The target is a CBS domain-containing protein from Bdellovibrionota, possibly a single domain of the full protein. Its site is a mostly helical surface with an adjoining loop, combining small hydrophobic side chains with charged ones. All structures and binding effects described here are computed; nothing has been measured.

Target sequence: MQVSEVMHKGVSTVQIHDSIKKVAALMKREDIGAVPVYKNERPVGFVTDRDIVVSCVAHGHATDDPISHAMTRDIVFVREGDDITMATKIMRENQISRLLVVNESEQPVGMLTLQDLTKYSNDQNLKAETITEIKR

Starting binder, a 90-residue minibinder: MSLGLTEEEEKELERLFKKYPAFKDLYEDLKEGKRKVRKELEKGNLEGAEILRERAIEAFELYFEIKGHDKEKMKEDYELLKKLFRKILQ

Structure prediction before any mutation:
């Protein structure tokens, strides 16, 4: 079963120099809590709504600051043609519950979540192990 | 931990956290923010302390909206939560 068969198709992205405020507005408008961050055509990070508020509240950044101040730089992704067992392995190894999905040119094509895997996976042991590792 | 709130204000904060659990998760981050504000005050940097408060409150407003809450329909809760957060950061 390929990642493209279970993923959410389509994903909004932002650029590394977009302001925290601009990214927050996108999250509200599209009703999403996380977005990949690109530098031109390359994925370079990932940011959540919680990351935004923590960067300002705990670390003192302004909402006009670039999103790079709030983002996580170690973006992890899979290709749409990869097997879902590879995606579960990557989520487990990196302790993350969502992955950016790209095509062969690293262009964004979707998002894959742990929930997507549990809906279509037919390996109950693999699902149980993945949930345990990520919730840690 | 004392955040500088009265007993009544602490009860109100607990009520708001039950209703808006995403904001309960910010509790530890507010303590870090308070520590940074107090550090600026210890240096005598009153302007810097107020800037930190203003930045935190702006982010709180953005987060309230991202979570899909309507400030007009929830005006009393929103203003009380904002007031309590601002008081914590003193």
């Amino acid at each position: 079963m390929q990642v493209s068969e279970v993923m959410h198709k389509g994903v909004s992205t932002v650029q590394i120099h977009d302001s925290i405020k601009k990214v927050a507005a996108l999250m509200k408008r599209e009703d999403i809590g996380a977005v990949p961050v690109y530098k031109n055509e390359r994925p370079v990070g990932f940011v959540t709504d919680r990351d935004i508020v923590v960067s300002c509240v705990a670390h003192g950044h302004a909402t006009d600051d670039p999103i790079s101040h709030a983002m996580t730089r170690d973006i992890v992704f899979v290709r749409e043609g990869d097997d879902i067992t590879m995606a579960t392995k990557i989520m487990r190894e990196n302790q993350i519950s969502r992955l950016l999905v790209v095509n062969e040119s690293e262009q964004p094509v979707g998002m894959l979540t742990l929930q997507d895997l549990t809906k279509y996976s037919n390996d109950q042991n693999l699902k149980a192990e993945t949930i345990t590792e990520i919730k840690r | 931990m004392s955040l500088g709130l009265t007993e009544e204000e602490e009860k109100e904060l607990e009520r708001l956290f039950k209703k808006y659990p995403a904001f309960k998760d910010l509790y530890e981050d507010l303590k870090e923010g308070k520590r940074k504000v107090r550090k600026e005050l210890e240096k005598g940097n009153l302007e810097g302390a107020e800037i930190l408060r203003e930045r935190a409150i702006e982010a709180f407003e953005l987060y309230f909206e991202i979570k899909g809450h309507d400030k007009e329909k929830m005006k009393e809760d929103y203003e009380l939560l904002k007031k309590l957060f601002r008081k914590i950061l003193q």

The binder faces the site with helices 2 and 3. Each trial mutates the parent sequence, meaning the best binder so far.

Trial 1 is D29I + E76K. Asp29, in helix 2, forms a salt bridge with target Arg50 and touches Val54 and Ala58; Glu76, in helix 4, has no lasting contact. Predicted affinity increases, and both mutations enter the parent sequence. Ile29 packs against target Arg50, Val53, Val54 and Val57, and binder Phe60 joins it on Val53 and Val57. Covering these valines probably outweighs the lost salt bridge, although E76K may contribute.

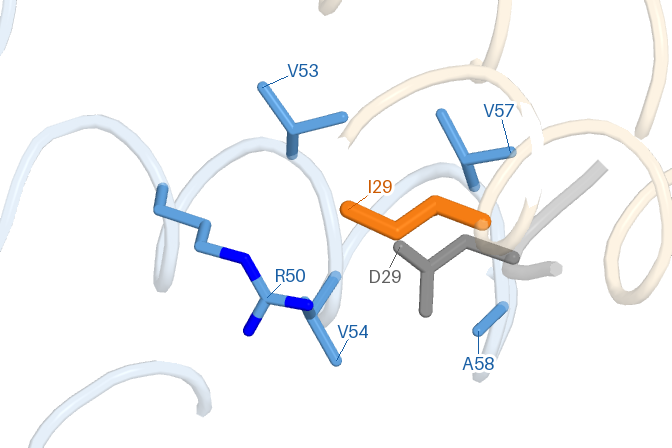
D29I beside target Arg50, Val53, Val54, Val57 and Ala58, with the old side chain gray, the new one orange and target residues blue. The close-ups each come from a single predicted structure, whose polar contacts are dashed; only those that persist from model to model count as bonds in the text.

Trial 2, E32L + A56V, changes helix 2's Glu32, which rests on target Ala58, and helix 3's Ala56, which rests on Val57. The variant ranks far lower. Both replacements keep those partners, but binder Glu58 loses its hydrogen bond to target Thr63. Added bulk at position 56 may shift helix 3.

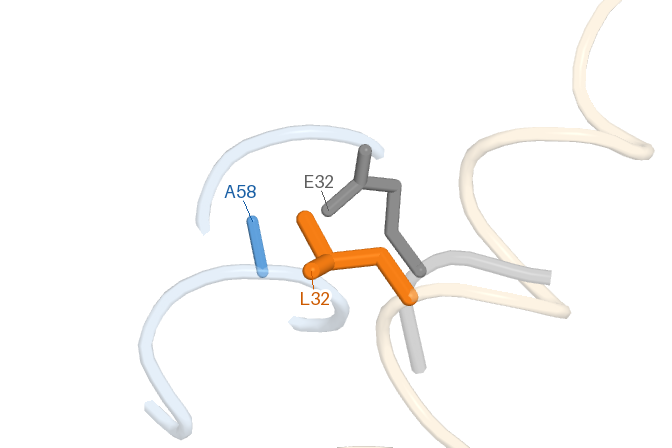
E32L beside target Ala58.

Trial 3, A56V + H69I, pairs the same change opposite target Val57 with one at His69, a loop residue off the interface. The predicted effect is strongly negative. Val56 still meets Val57, while binder Glu32 moves from target Ala58 to Val57. The shared A56V is the likelier cause.

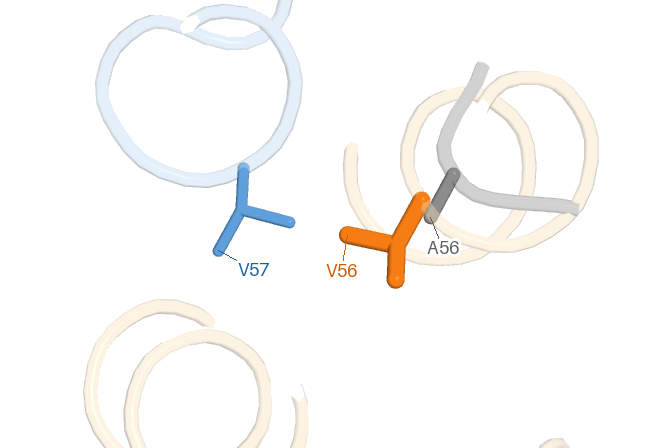
A56V beside target Val57.

In trial 4, R55L + Y63N, both positions lie in helix 3. Arg55 hydrogen-bonds to the backbone of target Gly60, and Tyr63 covers Asp49 and Val53. The variant scores far below the parent sequence and has no reliable pose. Leucine lacks a side-chain hydrogen-bond donor and asparagine a broad ring; either loss could matter.

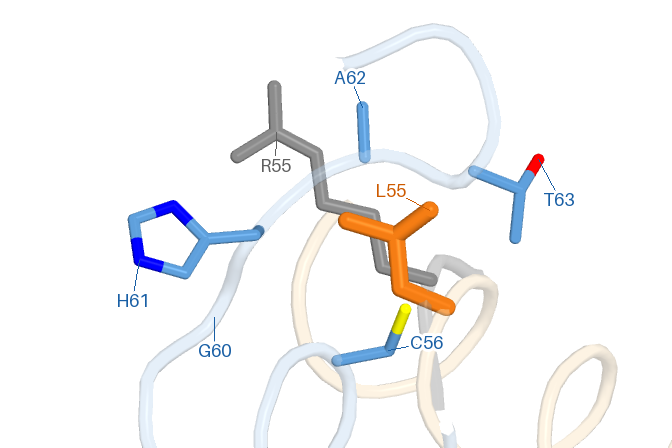
R55L, overlaid on the parent pose, near target Cys56, Gly60, His61, Ala62 and Thr63.

Trial 5 is L62D + K71Y. Leu62, in helix 3, contacts target Lys21, Ala24 and Thr63, whereas loop residue Lys71 has no steady partner. Predicted affinity decreases sharply, and the binder's placement becomes uncertain. Burying a carboxylate against Ala24 is plausibly costly, even with Lys21 nearby.

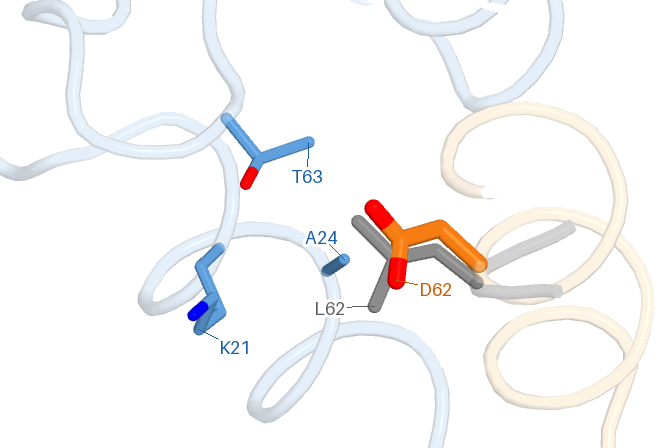
L62D, overlaid on the parent pose, near target Lys21, Ala24 and Thr63.

Trial 6 combines I29L + K36H + K67R. Ile29 covers target Arg50 and the valines, Lys36 touches target His59 and Gly60, and Lys67 pairs with target Asp49. This design ranks much lower. Arg67 keeps the salt bridge and His36 hydrogen-bonds to the target Ala58 backbone, but Leu29 loses Arg50 and Val57. Side-chain shape may therefore matter as well as hydrophobicity.

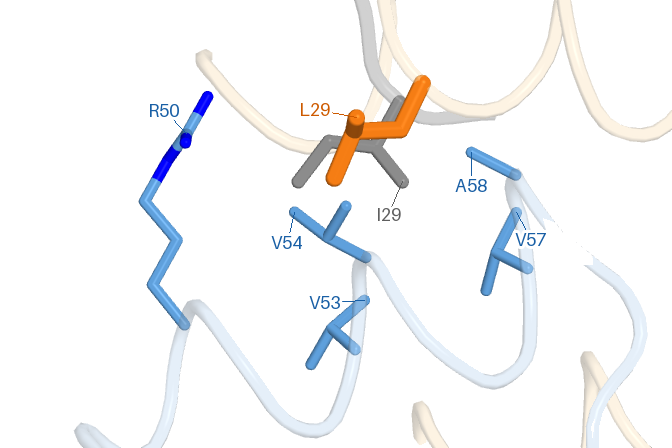
I29L beside target Arg50, Val53, Val54, Val57 and Ala58.

Trial 7, Y27F + G33A + R35K, is confined to helix 2, where Gly33 grazes target Val57 and the other two residues make no regular contact. The predicted effect is large and negative. Ala33 now presses on Val57, and binder Phe60 leaves Val53 and Val57, suggesting that even a methyl group crowds this spot.

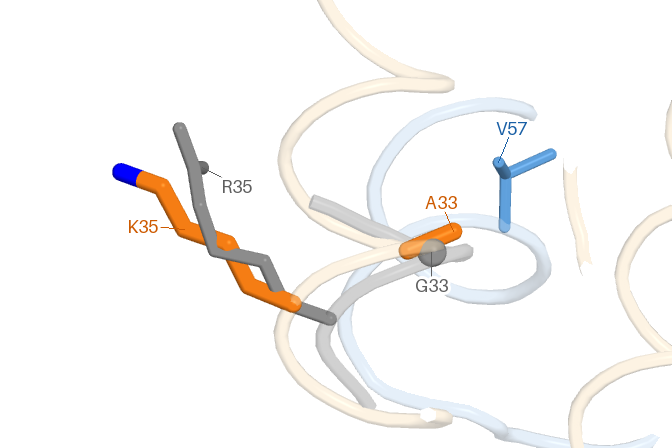
G33A and R35K, with target Val57.

Trial 8, L46I + H69I + I88V, alters helix 3, the following loop and helix 4, at residues with no persistent target contact. The variant scores above the parent sequence, and all three mutations are carried forward. The new side chains also stay off the target; binder Lys36 gains Ala58 and Leu52 loosens from Gly60. These small shifts do not explain the gain. H69I's presence here points further to A56V in trial 3.

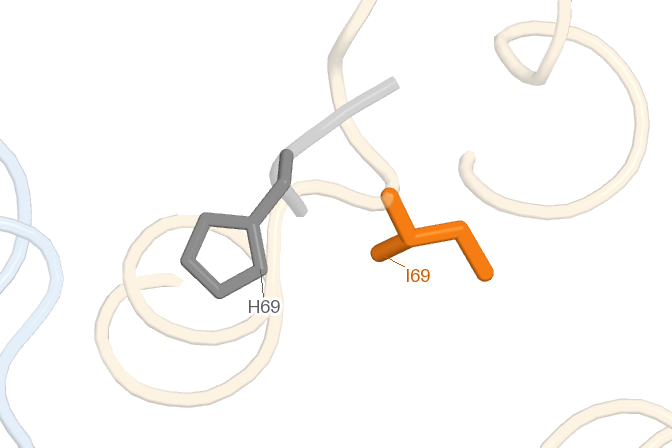
H69I, with the earlier binder overlaid on the new pose and no target residue close enough to draw.

Trial 9, G33A + A56V, enlarges two small residues facing target Val57. Predicted affinity decreases. Both replacements touch Val57, but binder Phe60 no longer does, and binder Glu58 loses its hydrogen bond to Thr63. Crowding is again a plausible reason.

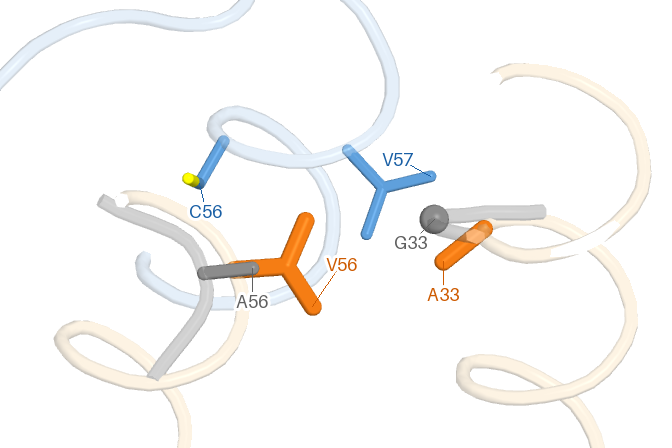
A56V and G33A near target Cys56 and Val57.

Trial 10 is L26V + I66E. Leu26, in helix 2, touches target Val53, and Ile66, in helix 3, spans target Ala24, Met27, Lys28 and Asp49. The variant ranks lower. Val26 retains Val53, while Glu66 loses Ala24 and brings its negative charge close to Asp49, probably causing repulsion.

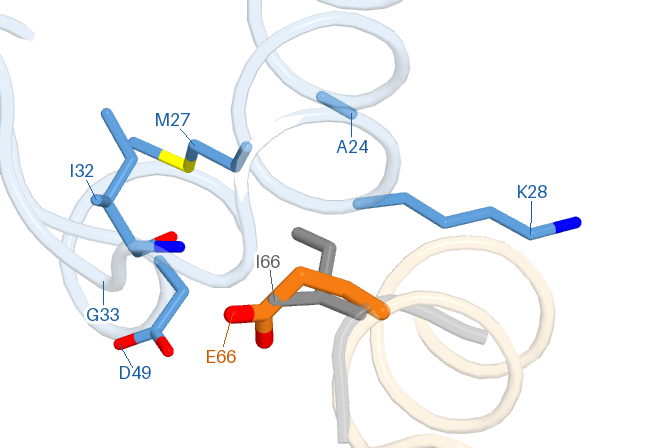
I66E near target Ala24, Met27, Lys28 and Asp49.

Trial 11, A56V + E61L, changes the alanine on target Val57 and a helix 3 glutamate without a steady partner. The predicted effect is negative. Leu61 adds no contact, and Val56 stays on Val57 as binder Phe60 loses it, consistent with competition for space.

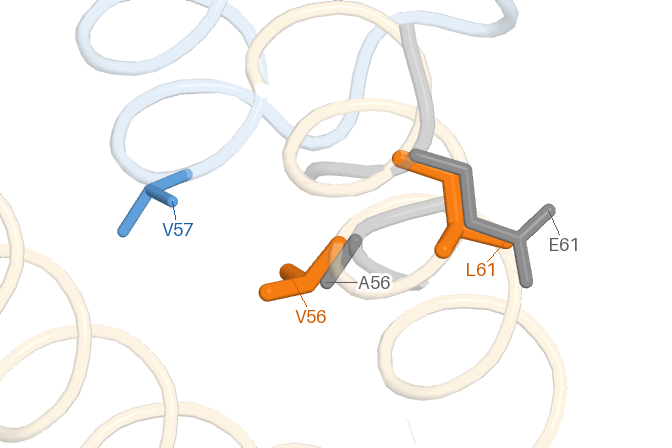
A56V and E61L, with target Val57.

Trial 12 applies E32L + A56V to the updated parent sequence, where these positions touch target Ala58 and Val57, respectively. It scores far below that sequence. Leu32 reaches Val57 too, but the binder loses its Phe60 contact there and its Glu58 hydrogen bond. Extra hydrophobic contact apparently fails to compensate.

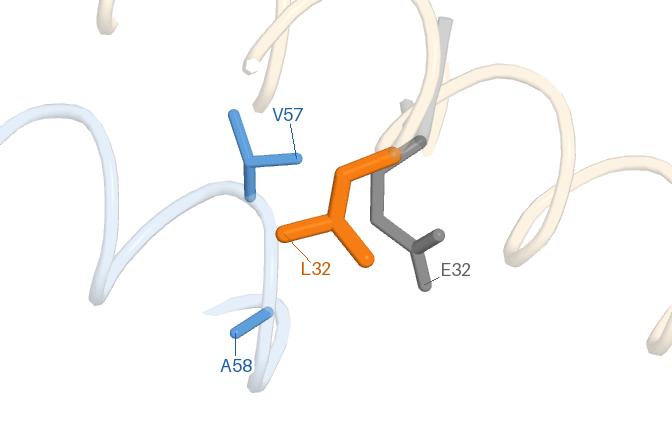
E32L beside target Val57 and Ala58.

Trial 13, I66L + D70E, replaces the isoleucine spanning target Ala24 to Lys28 and Asp49, along with a loop aspartate off the interface. Predicted affinity decreases greatly. Leu66 keeps Met27 and Lys28 but misses Ala24 and Asp49, suggesting that isoleucine's branching fits better.

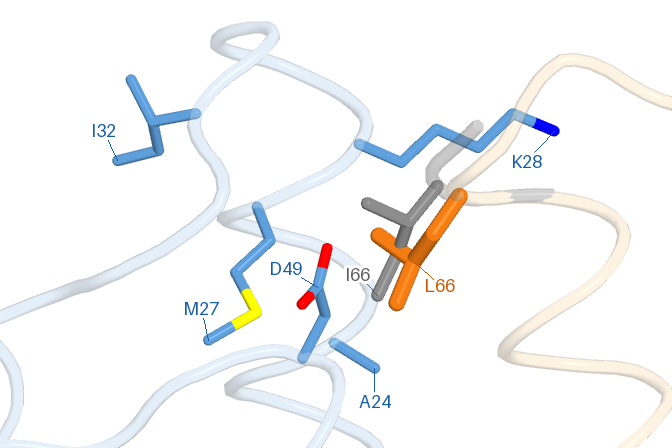
I66L near target Ala24, Met27, Lys28 and Asp49.

In trial 14, G33R + K67F, the glycine skims target Val57 and the lysine forms the salt bridge to Asp49. The variant ranks far lower, with no dependable binding geometry. Arginine may not fit at position 33, and phenylalanine cannot balance the target's charge.

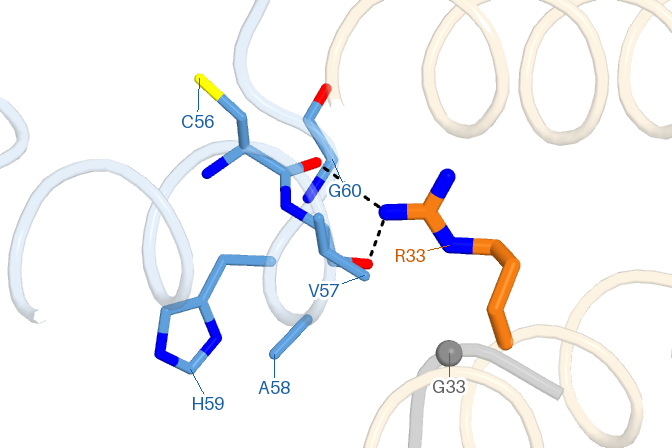
G33R near target Cys56, Val57, Ala58, His59 and Gly60.

Trial 15, I29E + R55T, replaces the isoleucine over the target valines and the arginine bonded to the Gly60 backbone. The predicted effect is strongly negative. Glu29 restores a salt bridge with target Arg50 but leaves Val53 and Val57, and Thr55 touches only Cys56. The ion pair seems unable to offset the lost packing and hydrogen bond.

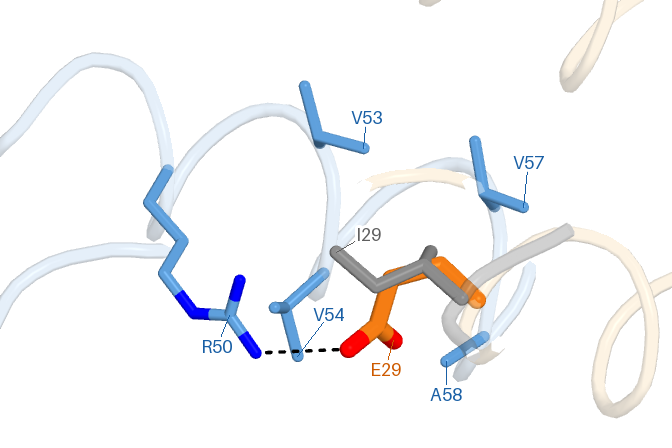
I29E beside target Arg50, Val53, Val54, Val57 and Ala58.

Trial 16 is L52H + R55P, both in helix 3. Leu52 brushes target Gly60, and Arg55 bonds to its backbone and touches Ala62. The design scores far below the parent sequence, and its pose is unresolved. Proline removes that hydrogen bond and may also distort the helix.

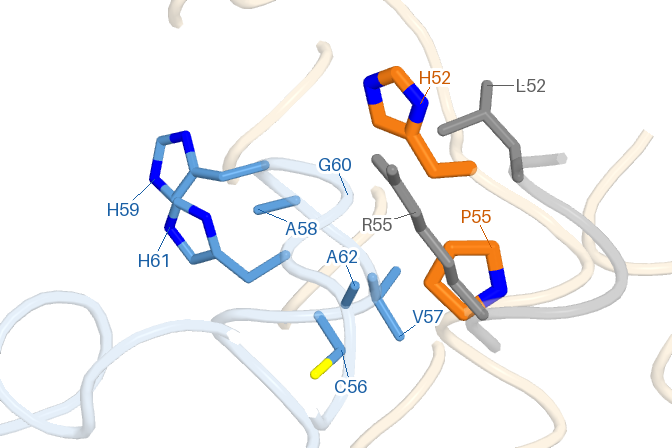
R55P and L52H near target Cys56 through Ala62.

Trial 17, E14K + E32L + A56V, combines a charge reversal in helix 1, away from the target, with the changes facing Ala58 and Val57. Predicted affinity decreases steeply. Lys14 makes no contact, Leu32 and Val56 both meet Val57, and the binder's Phe60 and Glu58 suffer the same losses as in trial 12, probably for the same reason.

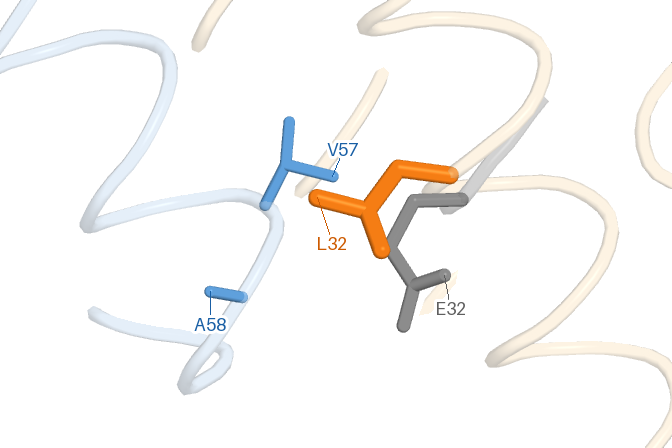
E32L next to target Val57 and Ala58.

Trial 18, L26T + G33F, changes the leucine on target Val53 and the glycine next to Val57. The variant ranks much lower and cannot be placed with confidence. Threonine offers less hydrophobic surface, and phenylalanine probably overfills the gap at position 33.

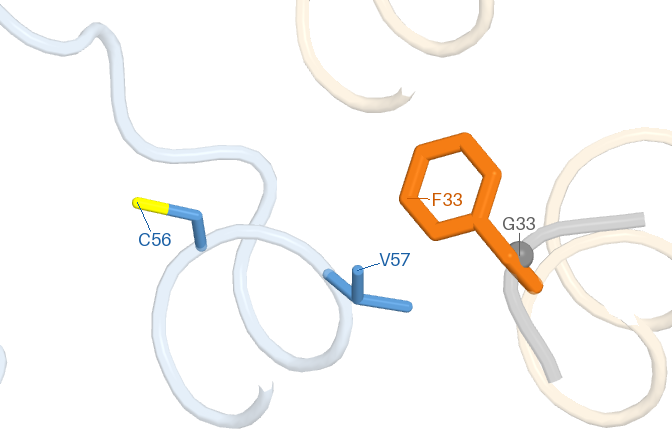
G33F near target Cys56 and Val57.

The best design is that of trial 8, carrying D29I + L46I + H69I + E76K + I88V. It ranks far higher than the starting binder and has a confidently predicted interface.

Final sequence: MSLGLTEEEEKELERLFKKYPAFKDLYEILKEGKRKVRKELEKGNIEGAEILRERAIEAFELYFEIKGIDKEKMKKDYELLKKLFRKVLQ

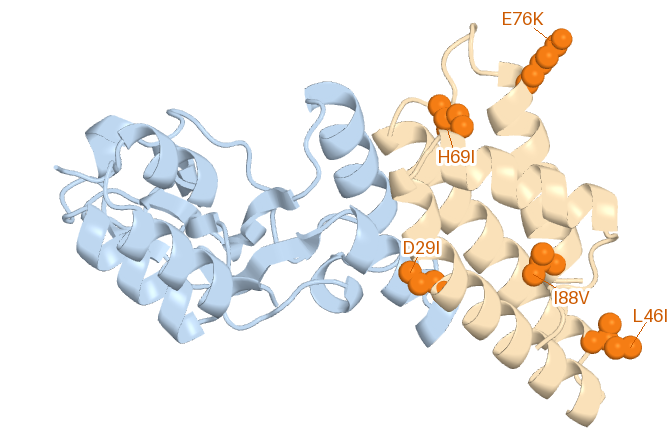
The final complex, with the target pale blue, the binder pale orange and side chains that differ from the start as orange spheres.

The predictions favor hydrophobic cover of target Val53, Val54 and Val57, centered on binder Ile29 and supported by Leu26, Phe60 and Tyr63. Beside Val57 they favor the small Gly33 and Ala56, since every variant enlarging either ranks lower. Binder Leu62 and Ile66 cover the patch around target Ala24. Polar contacts border this core: binder Lys67 pairs with Asp49, Arg55 bonds to the Gly60 backbone, and Glu58 bonds to Thr63.

The predictions disfavor acidic residues at binder positions 29, 62 and 66, leucine in place of either interface isoleucine, and replacement of Arg55. Because mutations always came in combination, each single-position preference remains an inference.